The target, an ArnR1-like winged helix-turn-helix domain-containing protein from Methanosarcinales, poses a problem of mixed chemistry. Its largely helical site sets nonpolar side chains among acidic, basic and neutral polar ones, so a binder must cover greasy surface without stranding charges or hydrogen-bonding groups.

Target sequence: MKDNNDVVNIMDKLIGFVTGNPKREKILCALDSKQAVSSSRVAKTAHIIEASTEKILLELVENGLAKSVEDAYSLTETGREIKGRIEGFR

Starting sequence of the 78-residue minibinder: NLLEEYLEEARRAPPRAGIRQVAVAIALFLEGRIEGDREEVKRMLIAMSRALIERARKNGFKDRERLARSLLRSAEAA

Backbone model:
């Protein structure tokens, strides 16, 4: 069936959005789906300056991979799946 | 329920988003990773795809509308 090609293409583009930027990949991989992590803690874990980290975290939220509660971030279920697929390539 | 979490994420997404969440949910459904009655899950994915079409249309997001229509076709064929 050809009807799922667009689904696969959307998935591949979302994966590429993350893997195409090494800082974005590091930041996504520093997040957890069950516990929110502050932007400063994410920055320390990823070894990325806090200003860049906050910008990338906001990009992840806009693209549905993360969610924010106050000043902390966690993976959405979408983000958890994408993280898992990326880690599965390693 | 995993499906409900993806659909809730899509509902709360900014107007230009939501497509990615439903696409992931459809992909997982096609991979047999969504629990529940298959016809009920299919109906929920169709309903959400239609909601994304309307959201995109109301906001004038033509590219998102096209993508949402492709999700609807995928869910209908599943």
């Amino acid at each position: 069936m050809k009807d799922n090609n667009d689904v696969v293409n959307i998935m591949d583009k979302l994966i590429g959005f993350v893997t195409g930027n090494p800082k974005r990949e590091k930041i996504l991989c520093a997040l957890d789906s069950k516990q929110a992590v502050s932007s400063s803690r994410v920055a320390k874990t990823a070894h990325i300056i806090e200003a860049s980290t906050e910008k990338i975290l906001l990009e992840l939220v806009e693209n549905g991979l993360a969610k924010s509660v106050e000043d902390a971030y966690s993976l959405t279920e979408t983000g958890r799946e994408i993280k898992g697929r990326i880690e599965g390539f390693r | 329920n995993l499906l409900e979490e993806y659909l809730e994420e899509a509902r709360r997404a900014p107007p230009r988003a939501g497509i990615r969440q439903v696409a992931v949910a459809i992909a997982l459904f096609l991979e047999g990773r969504i629990e529940g009655d298959r016809e009920e899950v299919k109906r929920m994915l169709i309903a959400m795809s239609r909601a994304l079409i309307e959201r995109a249309r109301k906001n004038g997001f033509k590219d998102r509308e096209r993508l949402a229509r492709s999700l609807l076709r995928s869910a209908e064929a599943a």

All structures and binding outcomes here are computed predictions rather than measurements. Each candidate makes replacements in the baseline, the best binder so far, and is compared with it.

## Candidate 1

What follows from glutamate 9 to serine in helix 1, with serine 74 to aspartate in helix 4?

Result: The pair is predicted to diminish binding sharply, leaving no reliable pose. In the baseline, Glu9 hydrogen-bonds to target Glu77 and Thr78, and Ser74 to the backbone of target Asp3. Serine may be too short, or aspartate repelled by the acidic neighborhood.

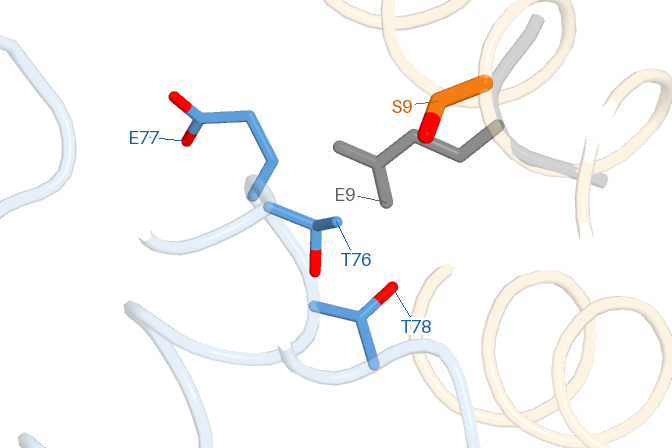
Glutamate 9 to serine, overlaid on the earlier pose near target Thr76, Glu77 and Thr78, with the old side chain gray, the new orange and target residues blue. Dashes in these pictures mark polar contacts in a single prediction; only those that persist from model to model count as bonds in the text.

## Candidate 2

How does glutamate 31 to tyrosine in helix 2 fare alongside serine 74 to phenylalanine?

Result: Binding is predicted to be severely impaired, and the pose is uncertain. The rings supply neither Glu31's charge, which pairs with target Arg85, nor Ser74's small hydrogen-bonding side chain. Either loss could be responsible.

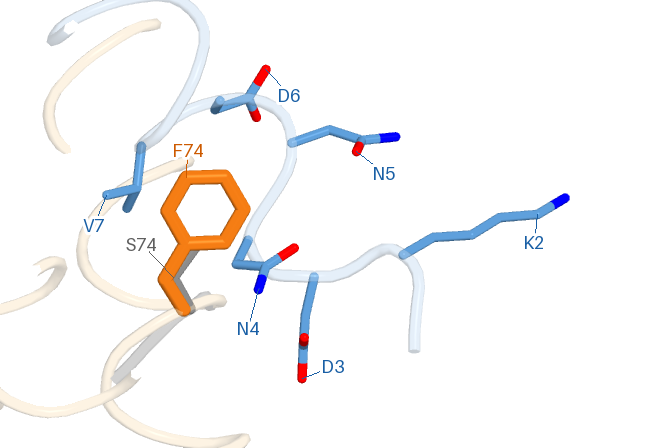
Serine 74 to phenylalanine, overlaid on the earlier pose near target Asp3, Asp6 and Val7.

## Candidate 3

What about glutamate 31 to serine alone?

Result: This is predicted to be strongly deleterious. Ser31 makes no lasting contact, so the salt bridge to target Arg85 disappears, and binder Glu9 loses its hydrogen bonds to target Thr78. Position 31 appears to need a long acidic side chain.

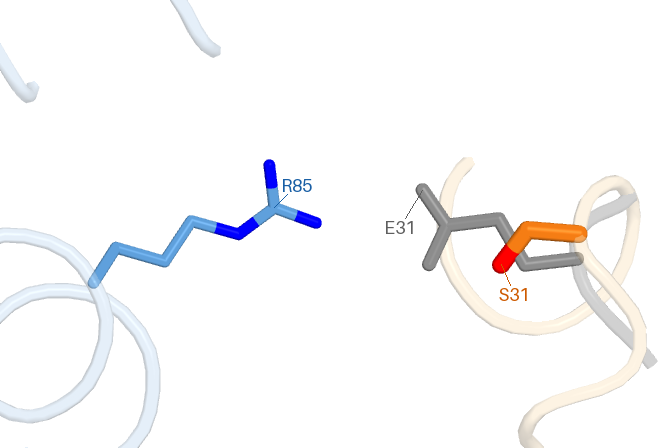
Glutamate 31 to serine, with target Arg85.

## Candidate 4

What comes of arginine 20 to serine in helix 2, with arginine 73 to aspartate in helix 4?

Result: The combination is predicted to be neutral, so the baseline stays. Ser20 only grazes target Leu14 and Asn63, giving up arginine's packing and hydrogen bond. Asp73 loses the salt bridge to target Asp6 and sits against the like-charged Asp3. Both arginines may be dispensable, or the effects may cancel.

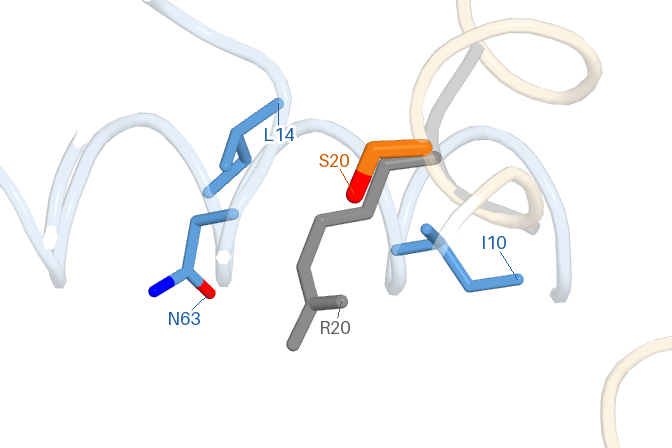
Arginine 20 to serine, with target Ile10, Leu14 and Asn63.

## Candidate 5

How does helix 2 take alanine 27 to glutamate and glutamate 31 to leucine?

Result: Together they are predicted to impair binding greatly, and no trustworthy pose emerges. Ala27 lies near target Val7 and Met11, nonpolar company for a carboxylate, while leucine cannot pair with target Arg85. Both are plausible causes.

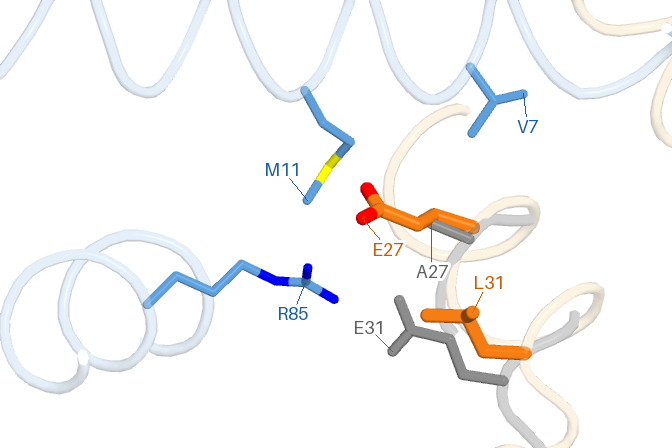
Alanine 27 to glutamate and glutamate 31 to leucine, overlaid on the earlier pose near target Val7, Met11 and Arg85.

## Candidate 6

What does glutamate 9 to isoleucine do?

Result: It is predicted to diminish binding. Isoleucine cannot reproduce the hydrogen bonds to target Glu77 and Thr78 and finds no stable contact. Binder Tyr6 also lets go of target Glu77, suggesting that Glu9 helps seat helix 1.

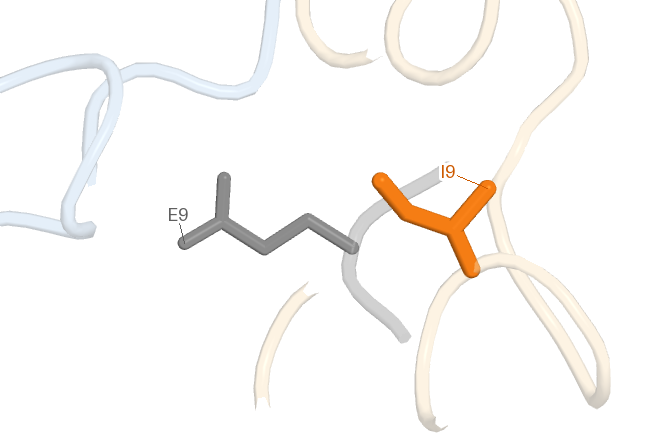
Glutamate 9 to isoleucine, with the old binder overlaid on the new pose and no target residue near enough to draw.

## Candidate 7

What is the effect of glutamine 21 to tyrosine in helix 2?

Result: The replacement is predicted to be highly deleterious. Tyr21 keeps the hydrogen bond to the backbone of target Gly64 and adds packing against Gly64, Thr76 and Thr78. These contacts do not explain the decline, though the ring may be too bulky.

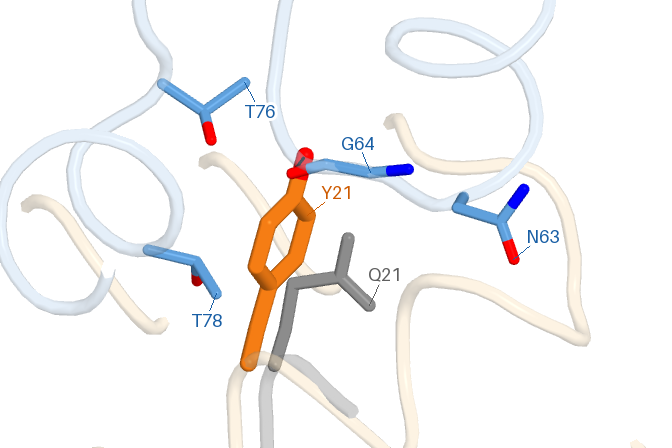
Glutamine 21 to tyrosine, with target Gly64, Thr76 and Thr78.

## Candidate 8

How does arginine 16 to lysine in helix 2 combine with arginine 33 to phenylalanine in a loop?

Result: Binding is predicted to be impaired. Lys16 scarcely reaches target Glu62, arginine's salt-bridge partner. Phe33 rests against target Arg90, escaping the like charge of Arg85 but forfeiting the salt bridge to Glu81. Either lost pairing could matter.

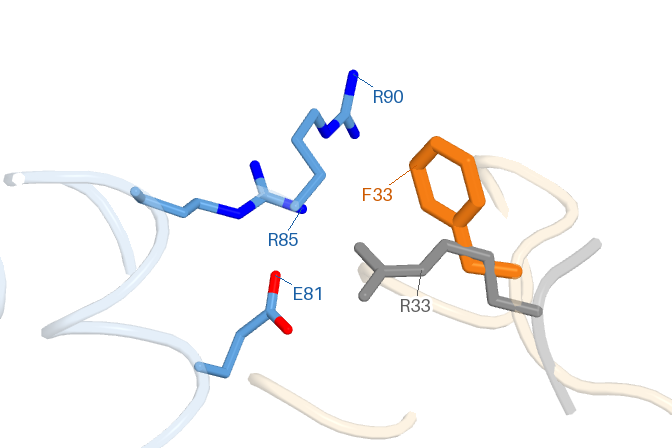
Arginine 33 to phenylalanine, with target Glu81, Arg85 and Arg90.

## Candidate 9

What happens with glutamate 5 to aspartate in helix 1?

Result: The change is predicted to be neutral and is not kept. Asp5 still lies against target Glu77, now with their negative charges close together, apparently at little cost.

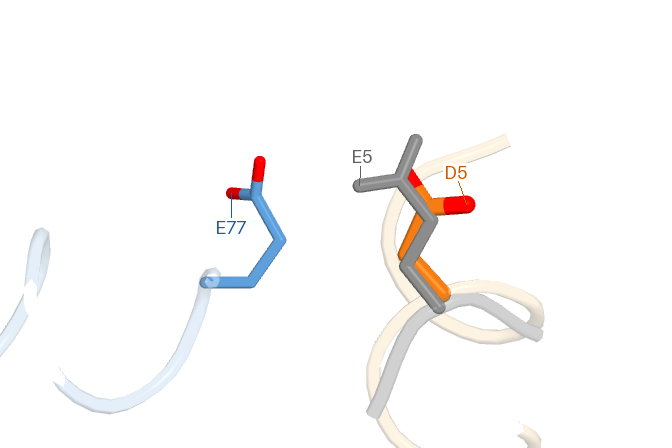
Glutamate 5 to aspartate, with target Glu77.

## Candidate 10

How does arginine 20 to asparagine fare?

Result: It is predicted to boost binding and becomes the baseline. Asn20 retains packing against target Leu14 and hydrogen-bonds to the backbone of Asn63, where arginine bonded to the side chain. Binder Ile19 gains contact with target Ile10. A compact amide may fit more snugly while still reaching partners that serine only grazes.

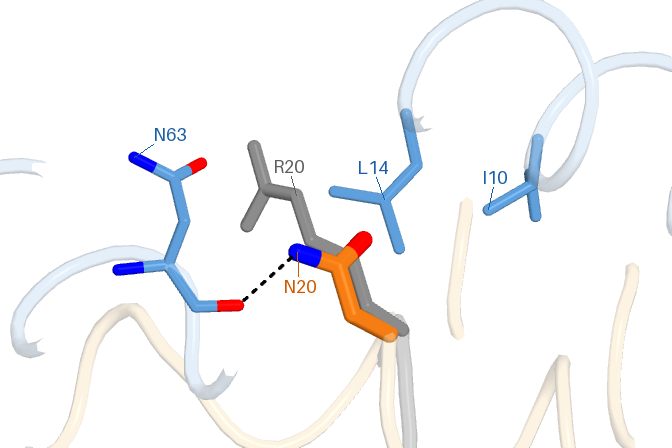
Arginine 20 to asparagine, with target Ile10, Leu14 and Asn63.

## Candidate 11

What do leucine 71 to glutamate and arginine 73 to aspartate do in helix 4?

Result: They are predicted to be deleterious. Glu71 inherits leucine's contact with target Ile10, placing charge against hydrocarbon, and Asp73 abandons the salt bridge to target Asp6. Asp73 is tolerated in candidate 4, so suspicion leans toward Glu71, although the backgrounds differ.

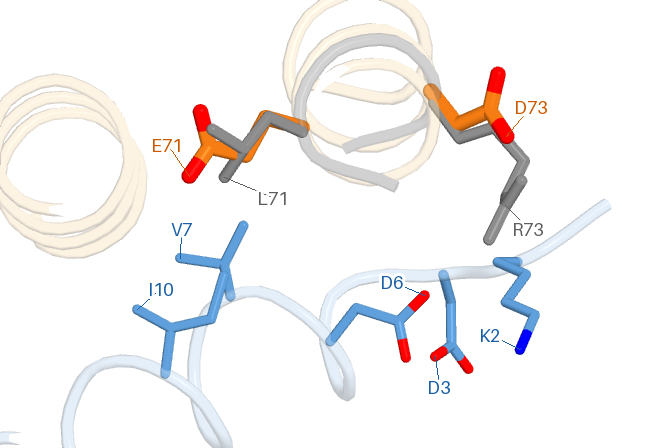
Leucine 71 to glutamate and arginine 73 to aspartate, with target Lys2, Asp6 and Ile10.

## Candidate 12

What follows from serine 74 to threonine?

Result: Binding is predicted to hold steady, and serine stays. Thr74 preserves the hydrogen bond to target Asp3's backbone and adds contact with Val7. Binder Ile19, Leu67 and Leu71 leave target Ile10, perhaps offsetting the gain.

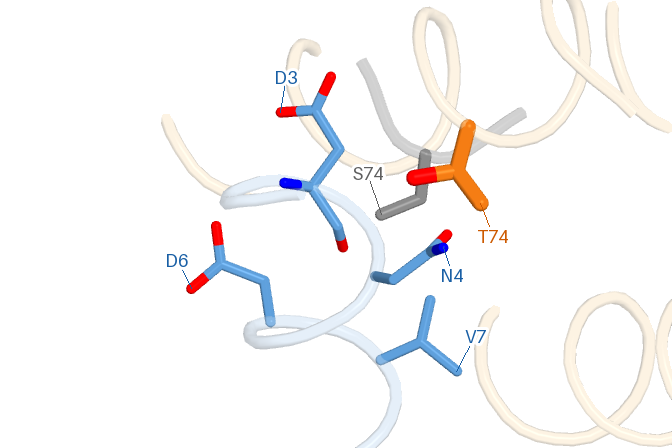
Serine 74 to threonine, with target Asp3 and Val7.

## Candidate 13

What about glutamate 31 to glutamine, with methionine 44 to phenylalanine in helix 3?

Result: This pair is predicted to diminish binding. Gln31 has glutamate's shape without its charge and merely brushes target Arg85. Position 44 has no persistent target contact either way, so the lost salt bridge is the likelier cause, though effects within the binder remain possible.

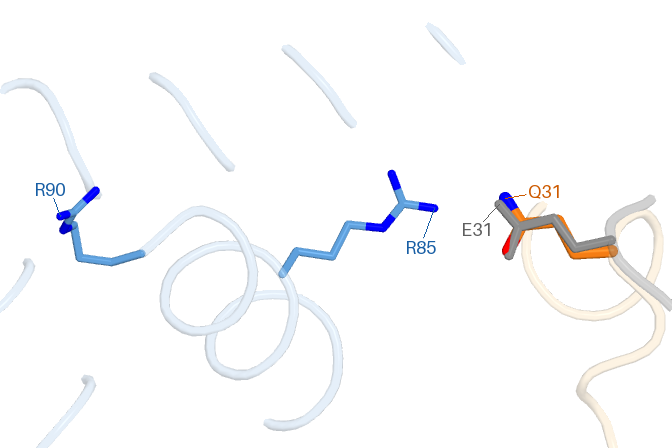
Glutamate 31 to glutamine, with target Arg85 and Arg90.

## Candidate 14

How does helix 4 take alanine 77 to serine?

Result: The effect is predicted to be neutral, leaving the baseline unchanged. Both side chains only skim target Asp3, and the added hydroxyl finds no partner there.

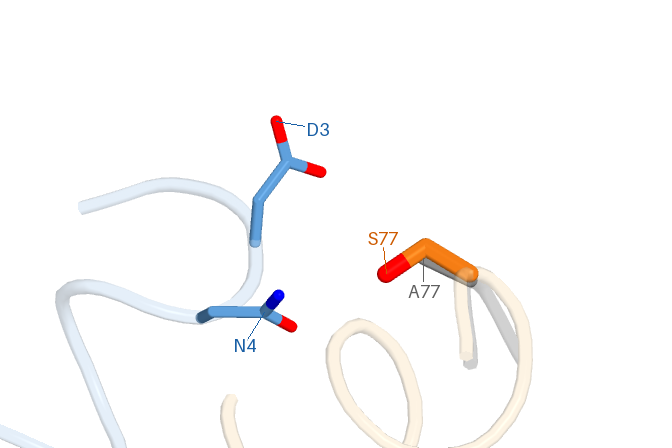
Alanine 77 to serine, with target Asp3 and Asn4.

## Candidate 15

What comes of glutamine 21 to tyrosine plus valine 24 to tyrosine in helix 2?

Result: The two are predicted to impair binding. Tyr21 presses against target Gly64 and Thr76, while Tyr24 adds target Glu77 to valine's contacts with Met11, Thr78 and Glu81. Binder Leu2 and Glu5 lose touch with target Glu77, and Tyr6 loses its hydrogen bond there, so the rings may displace helix 1.

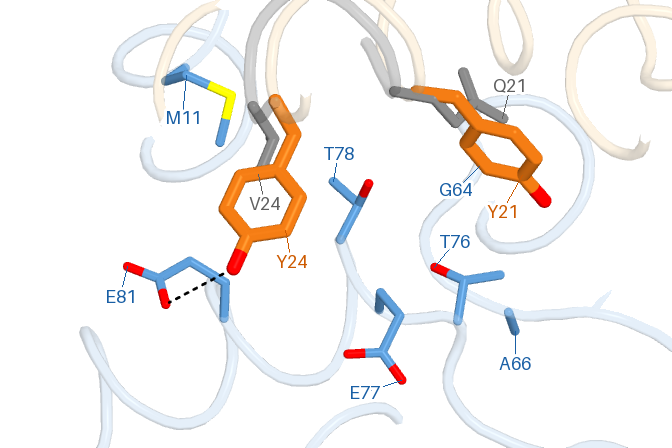
Valine 24 to tyrosine and glutamine 21 to tyrosine, with target Met11, Gly64, Thr76, Glu77, Thr78 and Glu81.

## Candidate 16

What does leucine 30 to isoleucine do in helix 2?

Result: It is predicted to make no real difference and is dropped. Leu30's marginal contact with target Asn4 fades away, suggesting that it contributes little.

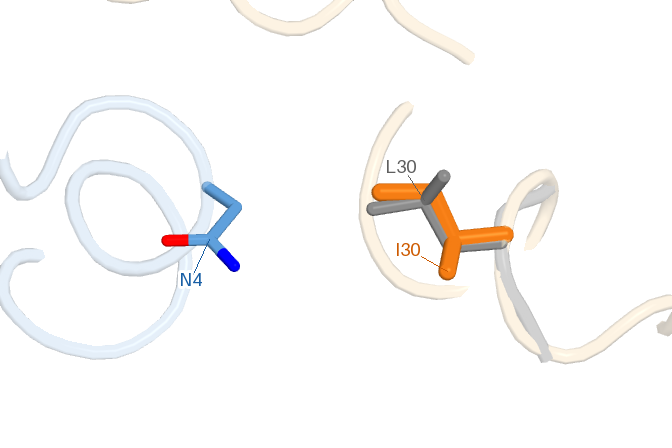
Leucine 30 to isoleucine, with target Asn4.

## Candidate 17

What is the effect of alanine 27 to leucine?

Result: Binding is predicted to improve, making this the baseline. Alanine contacts target Met11, while leucine reaches Val7 too, probably burying more nonpolar surface. Binder Glu9 trades its hydrogen bonds to target Thr78 for a salt bridge to target Lys67, so those bonds are apparently not essential.

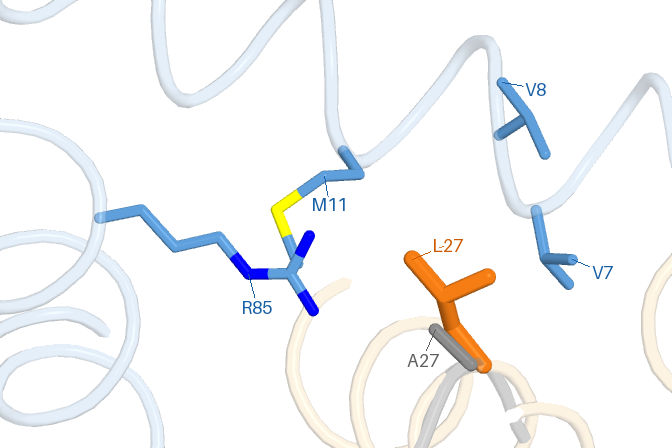
Alanine 27 to leucine, with target Val7, Val8 and Met11.

## Candidate 18

How does alanine 77 to asparagine fare?

Result: It is predicted to be neutral, so alanine remains. Asn77 turns a glancing contact with target Asp3 into a hydrogen bond. At target Asp6, binder Ser70 gains a hydrogen bond while Arg73 loses its salt bridge, and these exchanges may balance.

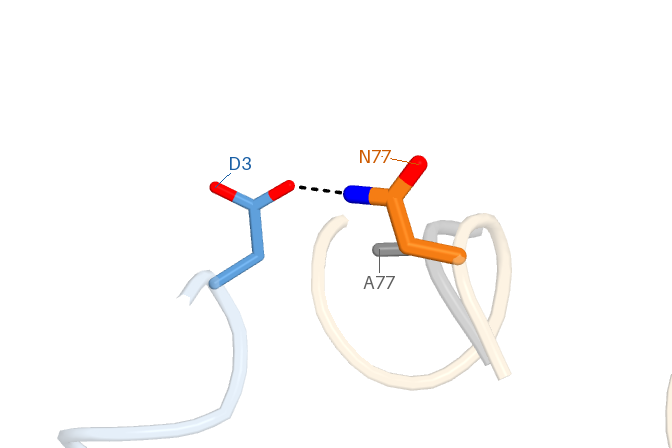
Alanine 77 to asparagine, with target Asp3.

## Candidate 19

What happens with glutamate 5 to alanine and glutamine 21 to serine?

Result: The pair is predicted to be beneficial and is carried forward. Ala5 keeps contact with target Glu77 without bringing a like charge. Ser21 gives up glutamine's packing and its bond to target Gly64's backbone, hydrogen-bonding instead to target Thr78, to which binder Glu9 also bonds again. Less repulsion or less crowding could explain the gain, but neither replacement is tried alone.

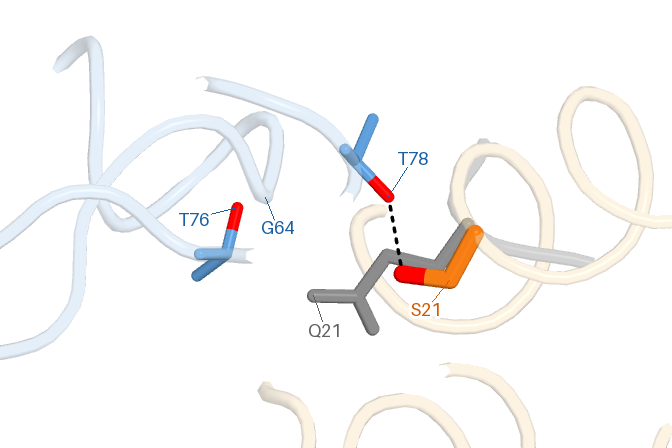
Glutamine 21 to serine, with target Gly64, Thr76 and Thr78.

## What the predictions favor

Candidate 19 is the best design overall, carrying Ala5, Asn20, Ser21 and Leu27. It has a confidently modelled interface and is predicted to bind far better than the starting design.

Final sequence: NLLEAYLEEARRAPPRAGINSVAVAILLFLEGRIEGDREEVKRMLIAMSRALIERARKNGFKDRERLARSLLRSAEAA

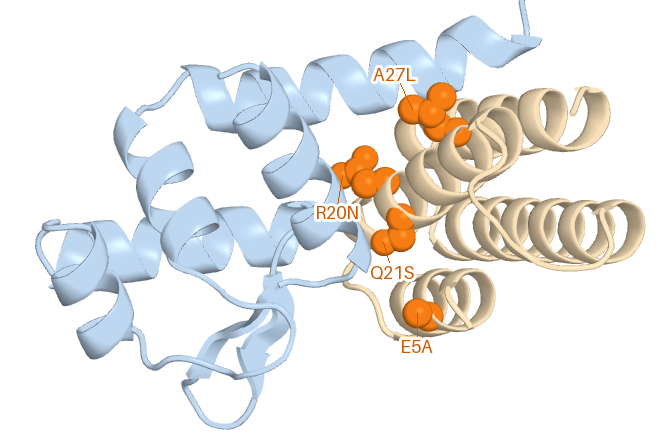
The final complex, with the target pale blue, the binder pale orange and side chains that differ from the start as orange spheres.

The predictions favor a nonpolar center on binder helix 2, where Ala23, Val24, Ile26 and Leu27 cover target Val7, Ile10 and Met11. Around it, they favor glutamate at position 31 for target Arg85, and glutamate at 9, beside Tyr6, for target Glu77 and Thr78. Compact polar side chains suit the other hydrogen-bonding sites: asparagine at 20 for target Asn63's backbone, serine at 21 (supported only together with Ala5) for target Thr78, and serine or threonine at 74 for target Asp3's backbone. Positions 30 and 77 tolerate the modest changes tried.

The clearest things to avoid are losing the acid at 9 or 31 and placing tyrosine at 21. On the weaker evidence of paired replacements, the predictions also discourage giving up Arg16 and Arg33 together, or putting acids at 27 and 71, which face the target's nonpolar patch.